# Editing a minibinder against a DUF4325 protein

A phenylalanine in a target loop is the landmark of this site, a flat, oily ring beside a mixed surface of loops and helices. The target is a DUF4325 domain-containing protein from Micromonosporaceae, possibly just one domain of it, and the binder has 88 residues.

Target sequence: MDSVKPETNMSAEVDFRLRAYRRKFLATRVSARPIREDLESQVREHGPDATVTIDLNGIEAMTISFADELIGRFYNSLAAGHIPAEVVQIVGVNEETRETIHLCLERLDLIAVIIDDGRPILLGRSDPLEETFEKALALGEFSANDLAHALSITAQNANNRLKRLVGAAAIRRRRVSLANRGGKEFTYTAVGARR

Starting binder: MEEKEEKKKTFEDYIKLLKIVFEDIIEDIQKYGGPPEYFRRVFKAFFEFFLEDLIEKADPSTSEVEEFKKAFEEGYEELEEVIKKRKR

This is the structural model for those sequences.
Amino acid sequence: MDSVKPETNMSAEVDFRLRAYRRKFLATRVSARPIREDLESQVREHGPDATVTIDLNGIEAMTISFADELIGRFYNSLAAGHIPAEVVQIVGVNEETRETIHLCLERLDLIAVIIDDGRPILLGRSDPLEETFEKALALGEFSANDLAHALSITAQNANNRLKRLVGAAAIRRRRVSLANRGGKEFTYTAVGARR
Amino acid sequence: MEEKEEKKKTFEDYIKLLKIVFEDIIEDIQKYGGPPEYFRRVFKAFFEFFLEDLIEKADPSTSEVEEFKKAFEEGYEELEEVIKKRKR
């Protein structure tokens, strides 16, 4: 008999819909704090390798203080290794919420992936990593050496860039089987890559 | 489990919320900076939403609507002063 665990079959997915709080206009750090705590709780229930979608469909605007508490603190904790998520993506942004999140993340020296019309885009302090992320999307599944060659950079430089993108859950890292000598190898896949 | 009924907001609830949100936005300029046009749009968007919601759900008197609009005008003047200071 094929033993299939229902939750494992779908990978640990968290669909966090902000509209579930029944508000279109979101303001203040105080109101954001319990929402962030709920998000973190749901991720921890589905970890360690959760795929998290933060869904902003139906949200018309938010203040930067709200975004800082909900998004900024979440991504800061993610980069510090305190959130058991492998992939995090933000969907359903509009022009206003996109700009708010960008301003928030830029100040914090953080990056995040959004999916806008099916396209994965980096927000925040993303300038030095945009070309890297575009290459990663084009490569699909790749090694650090594949990325270094595609960008004509050193393997060390490629690893440094990948560390930042993995810390933002914008690129997923998986250990490769040790069937041969190779031993300690990693493969990478960017959030939103086809395949 | 019984469906939870939310308390109906009064005019006083709306005026308090408006002022809290305006303070939040004005503090955002001081803490985060950013394009002045962004803050102007956000300020107006929150006001327009709260005004529509107030009218729809709280059935305010004419004088209450005028008081609400006056609170916006005062907040917007403060926003413009904060923006002006940052240009100097």

All structures and binding outcomes here come from computational prediction, not measurement. Each step edits the best design so far, called the incumbent, and is judged against it.

## Step 1: isoleucine in place of Phe46

Can a branched side chain replace this ring in the binder's second helix?

Result: The edit is predicted to be strongly deleterious and is dropped. Phe46 lies against the target's Phe25, Leu26, Ala27, Ala61, Met62 and Thr63. Isoleucine yields no reliable pose, perhaps because it cannot cover that broad patch.

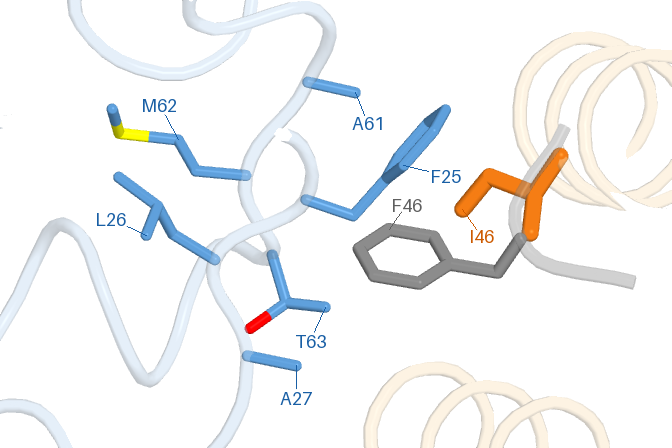
Isoleucine in place of Phe46 near target Phe25 and Ala61 to Thr63, with the old side chain gray, the new orange and the target blue. Throughout, dashed lines are the polar contacts of just the one model drawn; the discussion ignores those that don't recur across predictions.

## Step 2: leucine in place of Phe46

What about leucine, which branches farther from the backbone?

Result: Computed binding falls sharply, so Phe46 stays. Leucine reaches only the target's Phe25, and binder Tyr32 loses touch with target Asp68. Together, these steps suggest that the patch needs a ring's breadth as well as hydrophobicity.

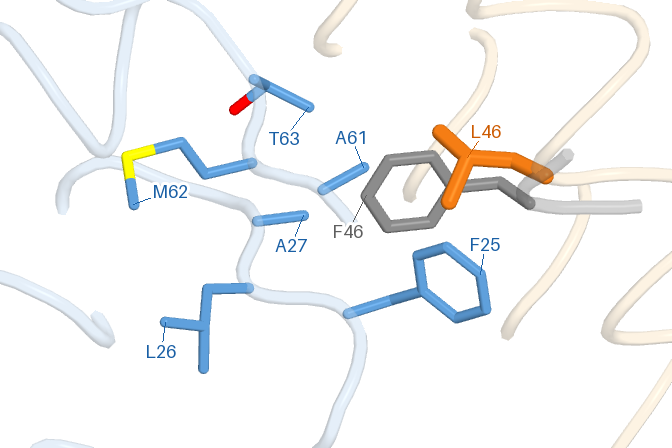
Leucine in place of Phe46, with target Phe25 to Ala27 and Ala61 to Thr63.

## Step 3: arginine in place of Asp24

What does reversing this charge in the first helix do?

Result: This variant is expected to be a much weaker binder and is discarded. Asp24 hydrogen-bonds to the target's Thr28 backbone, Thr63 and Ser65. Arginine gives no dependable pose, plausibly because a bulky hydrogen-bond donor replaces an acceptor.

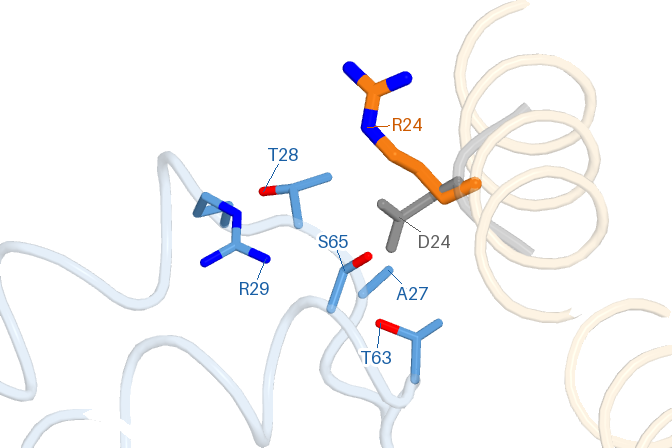
Arginine in place of Asp24, with target Thr28, Thr63 and Ser65.

## Step 4: glutamate in place of Lys31, phenylalanine in place of Tyr32

How does the first helix fare with a charge reversed and a hydroxyl removed?

Result: The pair is predicted to be beneficial and enters the incumbent. Lys31 has no stable target contact, whereas Glu31 forms a salt bridge with target Arg29 and a backbone hydrogen bond to Arg107. Phe32 gives up tyrosine's hydrogen bond to Arg29 but still rests against target Ile64, Asp68 and Arg107. Neither edit can be credited alone.

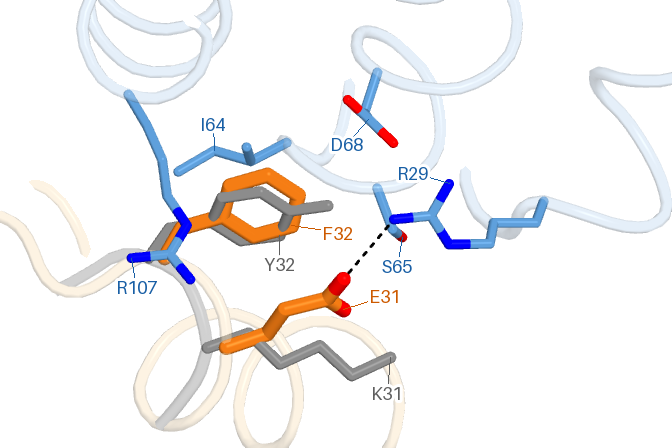
Glutamate in place of Lys31 and phenylalanine in place of Tyr32, with target Arg29, Ile64, Asp68 and Arg107.

## Step 5: leucine in place of Val42

What follows from one extra carbon in the second helix?

Result: Computed binding goes up, and Leu42 is carried forward. Valine only grazes target Glu96, while leucine meets Thr63, and binder Phe46 regains contact with target Ala27. The longer side chain may fill space better.

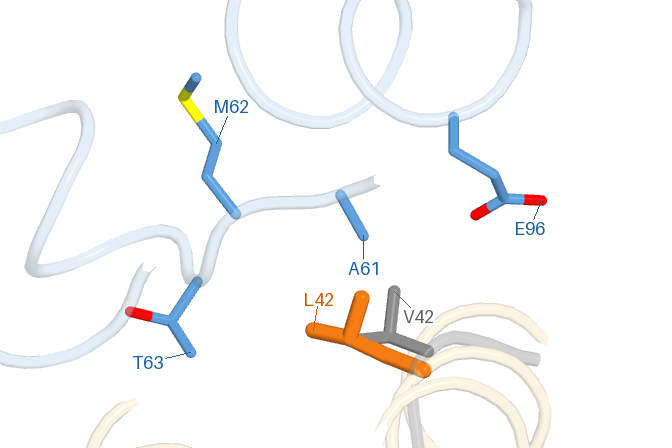
Leucine in place of Val42, with target Thr63 and Glu96.

## Step 6: leucine in place of Phe39

Can leucine do this second-helix ring's job?

Result: The edit is predicted to be deleterious, and Phe39 remains. The ring touches target Ile64, which leucine seems too small to reach steadily. Binder Asp28 also loses its bond to the Ile64 backbone, Glu31 switches its salt bridge from target Arg29 to Arg107, and binder Arg41 loses its bridge to target Glu99.

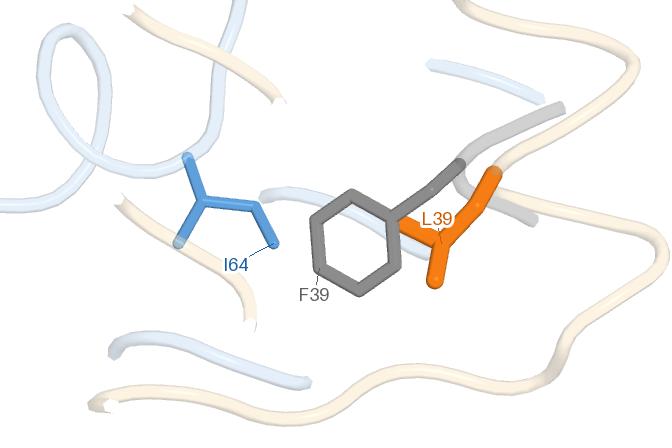
Leucine in place of Phe39, with target Ile64.

## Step 7: proline in place of Glu5

What happens when the loop near the binder's N-terminus stiffens?

Result: Computed binding holds level, and the incumbent stands. Neither residue has a lasting target contact, which probably explains the indifference.

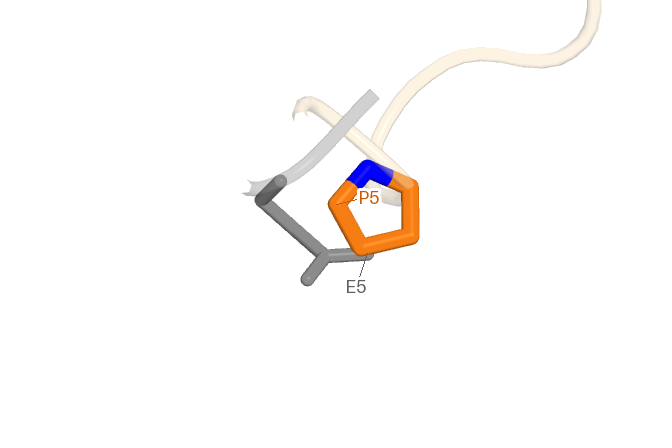
Proline in place of Glu5, with the old binder overlaid on the new pose and no target residue near enough to draw.

## Step 8: glutamate in place of Asp24

How does the same charge perform on a longer side chain?

Result: This design is expected to be a stronger binder and becomes the incumbent. Glu24 keeps the hydrogen bonds to the target's Thr28 backbone and Thr63, and now nestles against Ser65 instead of bonding to it. Extra reach may seat the carboxylate better, though the contacts do not settle this. Binder Leu42 loses its contact with Thr63.

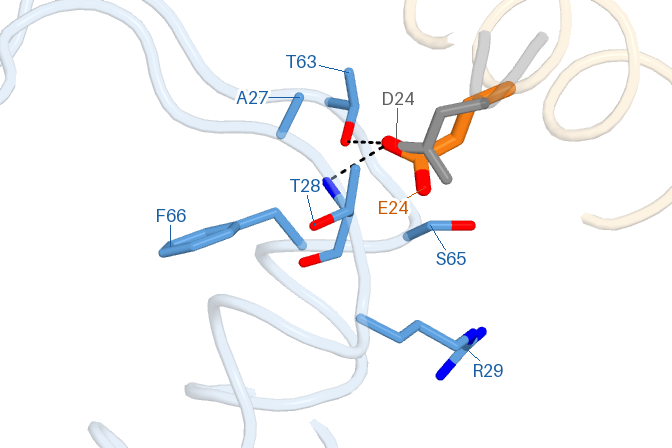
Glutamate in place of Asp24, with target Thr28, Thr63 and Ser65.

## Step 9: phenylalanine in place of Glu24, arginine in place of Glu31

What if these first-helix acids become a ring and a base?

Result: Computed binding drops steeply, and both edits are rejected. Phe24 touches only target Thr28, without glutamate's hydrogen bonds. Arg31 keeps the backbone bond to target Arg107 but brings positive charge near Arg29. Either change, or both, could be responsible.

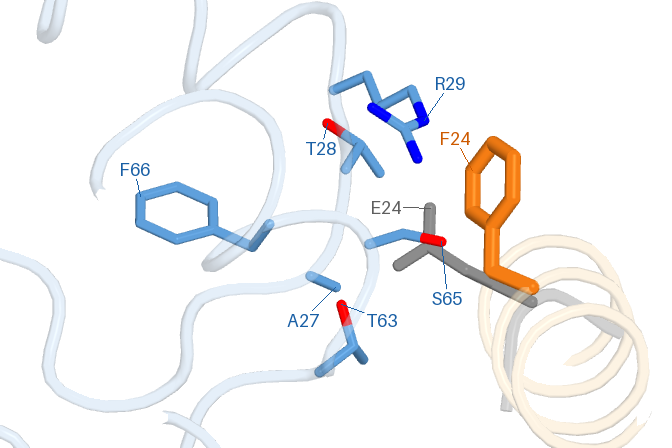
Phenylalanine in place of Glu24, with target Thr28, Thr63 and Ser65.

## Step 10: tyrosine in place of Glu31

How does an uncharged ring fare here?

Result: The edit is predicted to be neutral and is not adopted. The salt bridge with target Arg29 disappears while the backbone bond to Arg107 persists, suggesting that the bridge adds little.

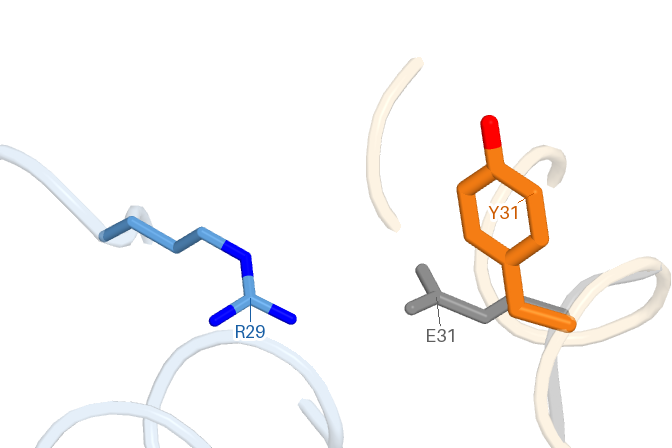
Tyrosine in place of Glu31, with target Arg29.

## Step 11: tyrosine in place of Phe49

Does a hydroxyl on this second-helix ring matter?

Result: Computed binding is essentially unchanged, so Phe49 stays. Both rings lie against target Phe25, and the hydroxyl finds no target partner.

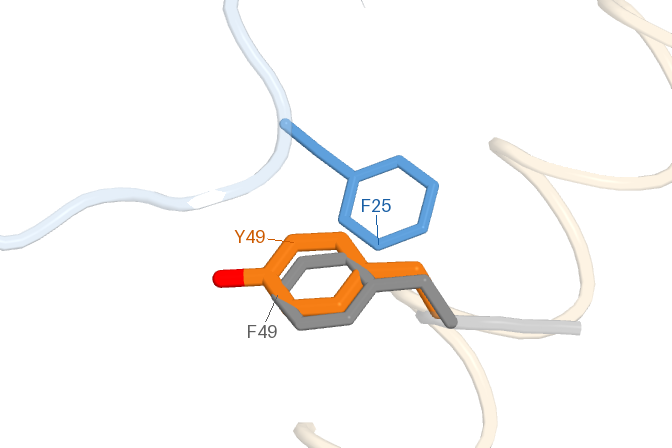
Tyrosine in place of Phe49, with target Phe25.

## Step 12: proline in place of Arg41

How does the second helix respond to proline?

Result: The edit is predicted to be severely deleterious and is set aside. Arginine's salt bridge with target Glu96 dwindles to a glancing touch, and binder Pro35 leaves target Leu103. Proline also lacks the amide hydrogen that helices use, so distortion may matter as much as the lost charge.

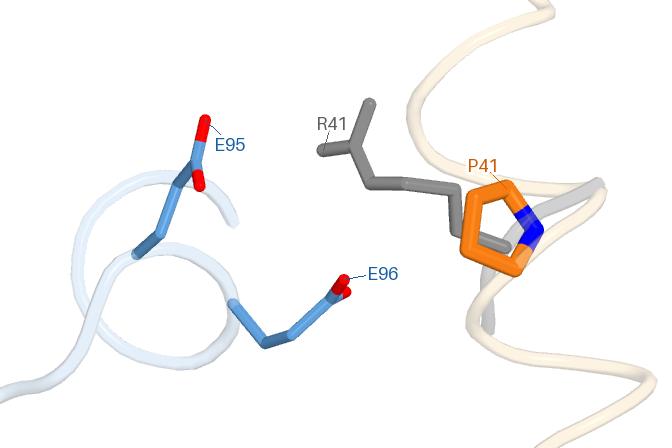
Proline in place of Arg41, with target Glu95 and Glu96.

## Step 13: valine in place of Glu31

What does a small hydrophobic residue do at this position?

Result: The expected effect on binding is neutral, and Glu31 is retained. Like tyrosine, valine forfeits the bridge to target Arg29 and keeps the bond to Arg107. That bond uses the binder's backbone, which may explain why such different side chains serve.

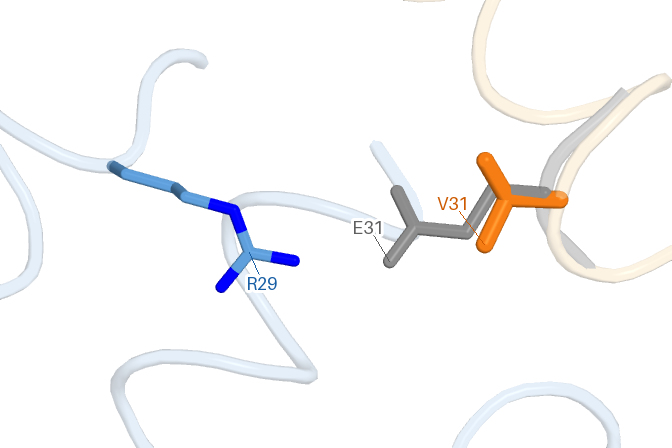
Valine in place of Glu31, with target Arg29.

## Step 14: threonine in place of Asp28

Can a hydroxyl stand in for this first-helix carboxylate?

Result: A far weaker binder is expected, so Asp28 stays. Aspartate hydrogen-bonds to the backbone of target Ile64 and Ser65, and to the Ser65 side chain. These residues begin a helix, where free amide groups typically welcome negative charge. Threonine merely touches Ile64, and binder Val21 parts from target Ala27. Binder Glu24 gains a bond to Ser65, apparently too little to compensate.

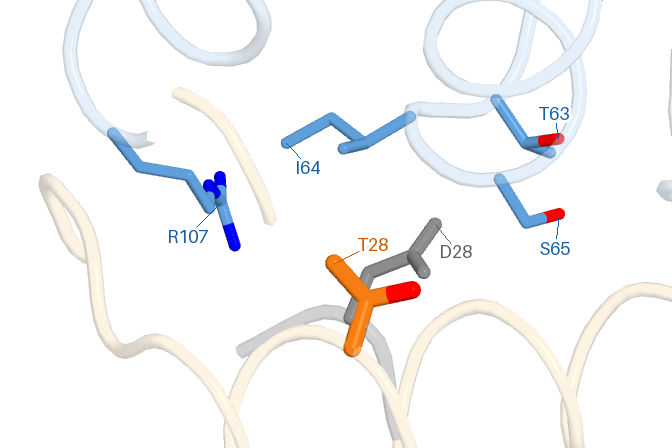
Threonine in place of Asp28, with target Thr63, Ile64 and Ser65.

## Step 15: tryptophan in place of Phe49

What does a larger ring system change?

Result: Computed binding stays about the same, as does the incumbent. Tryptophan meets target Phe25 just as phenylalanine does, and its added surface finds no new target partner.

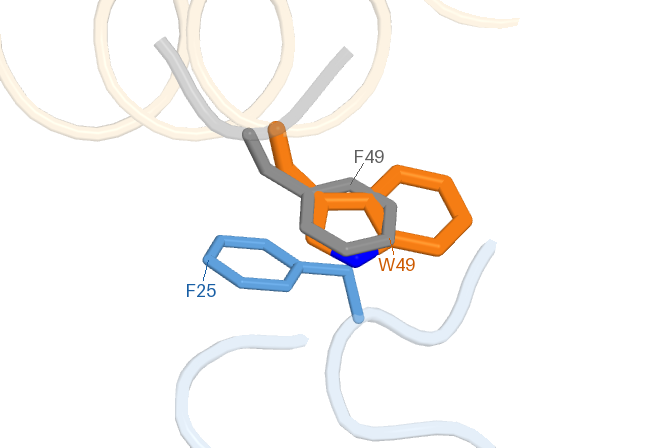
Tryptophan in place of Phe49, with target Phe25.

## The resulting design

The best design is the incumbent from step 8, carrying Glu24, Glu31, Phe32 and Leu42. It is predicted to bind far more strongly than the start, with a confidently modelled interface.

Final binder: MEEKEEKKKTFEDYIKLLKIVFEEIIEDIQEFGGPPEYFRRLFKAFFEFFLEDLIEKADPSTSEVEEFKKAFEEGYEELEEVIKKRKR

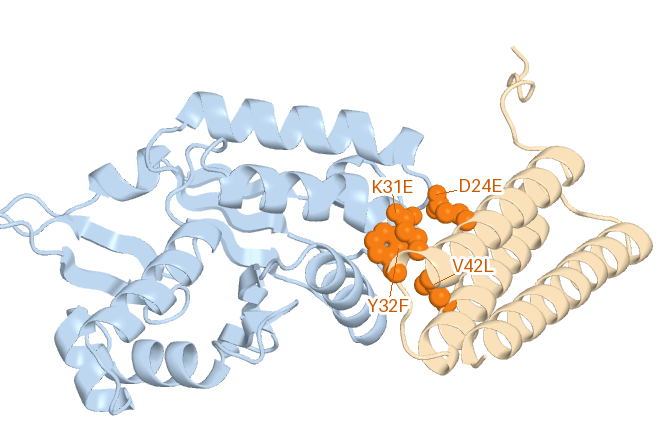
The final complex, with the target pale blue, the binder pale orange and the side chains that differ from the start as orange spheres.

## What this target wants

The predictions favor a broad ring at binder position 46, spanning the target loops around Phe25 and Met62, and another at 39, against target Ile64. They also favor two binder carboxylates: Asp28 at the start of the target's Ile64 helix, and glutamate over aspartate at 24, beside target Thr28 and Thr63.

Around these, the modelled binder does better with leucine than valine at 42, and Arg41 pairs with target Glu96. Binder Phe32 and Tyr38 flank target Ile64, though neither is tested alone. Binder position 49 accepts phenylalanine, tyrosine or tryptophan, and 31 tolerates glutamate, tyrosine or valine.

The predictions argue against smaller aliphatic replacements for the binder's rings at 39 and 46, threonine at 28, arginine at 24, proline at 41, and the combination of Phe24 with Arg31.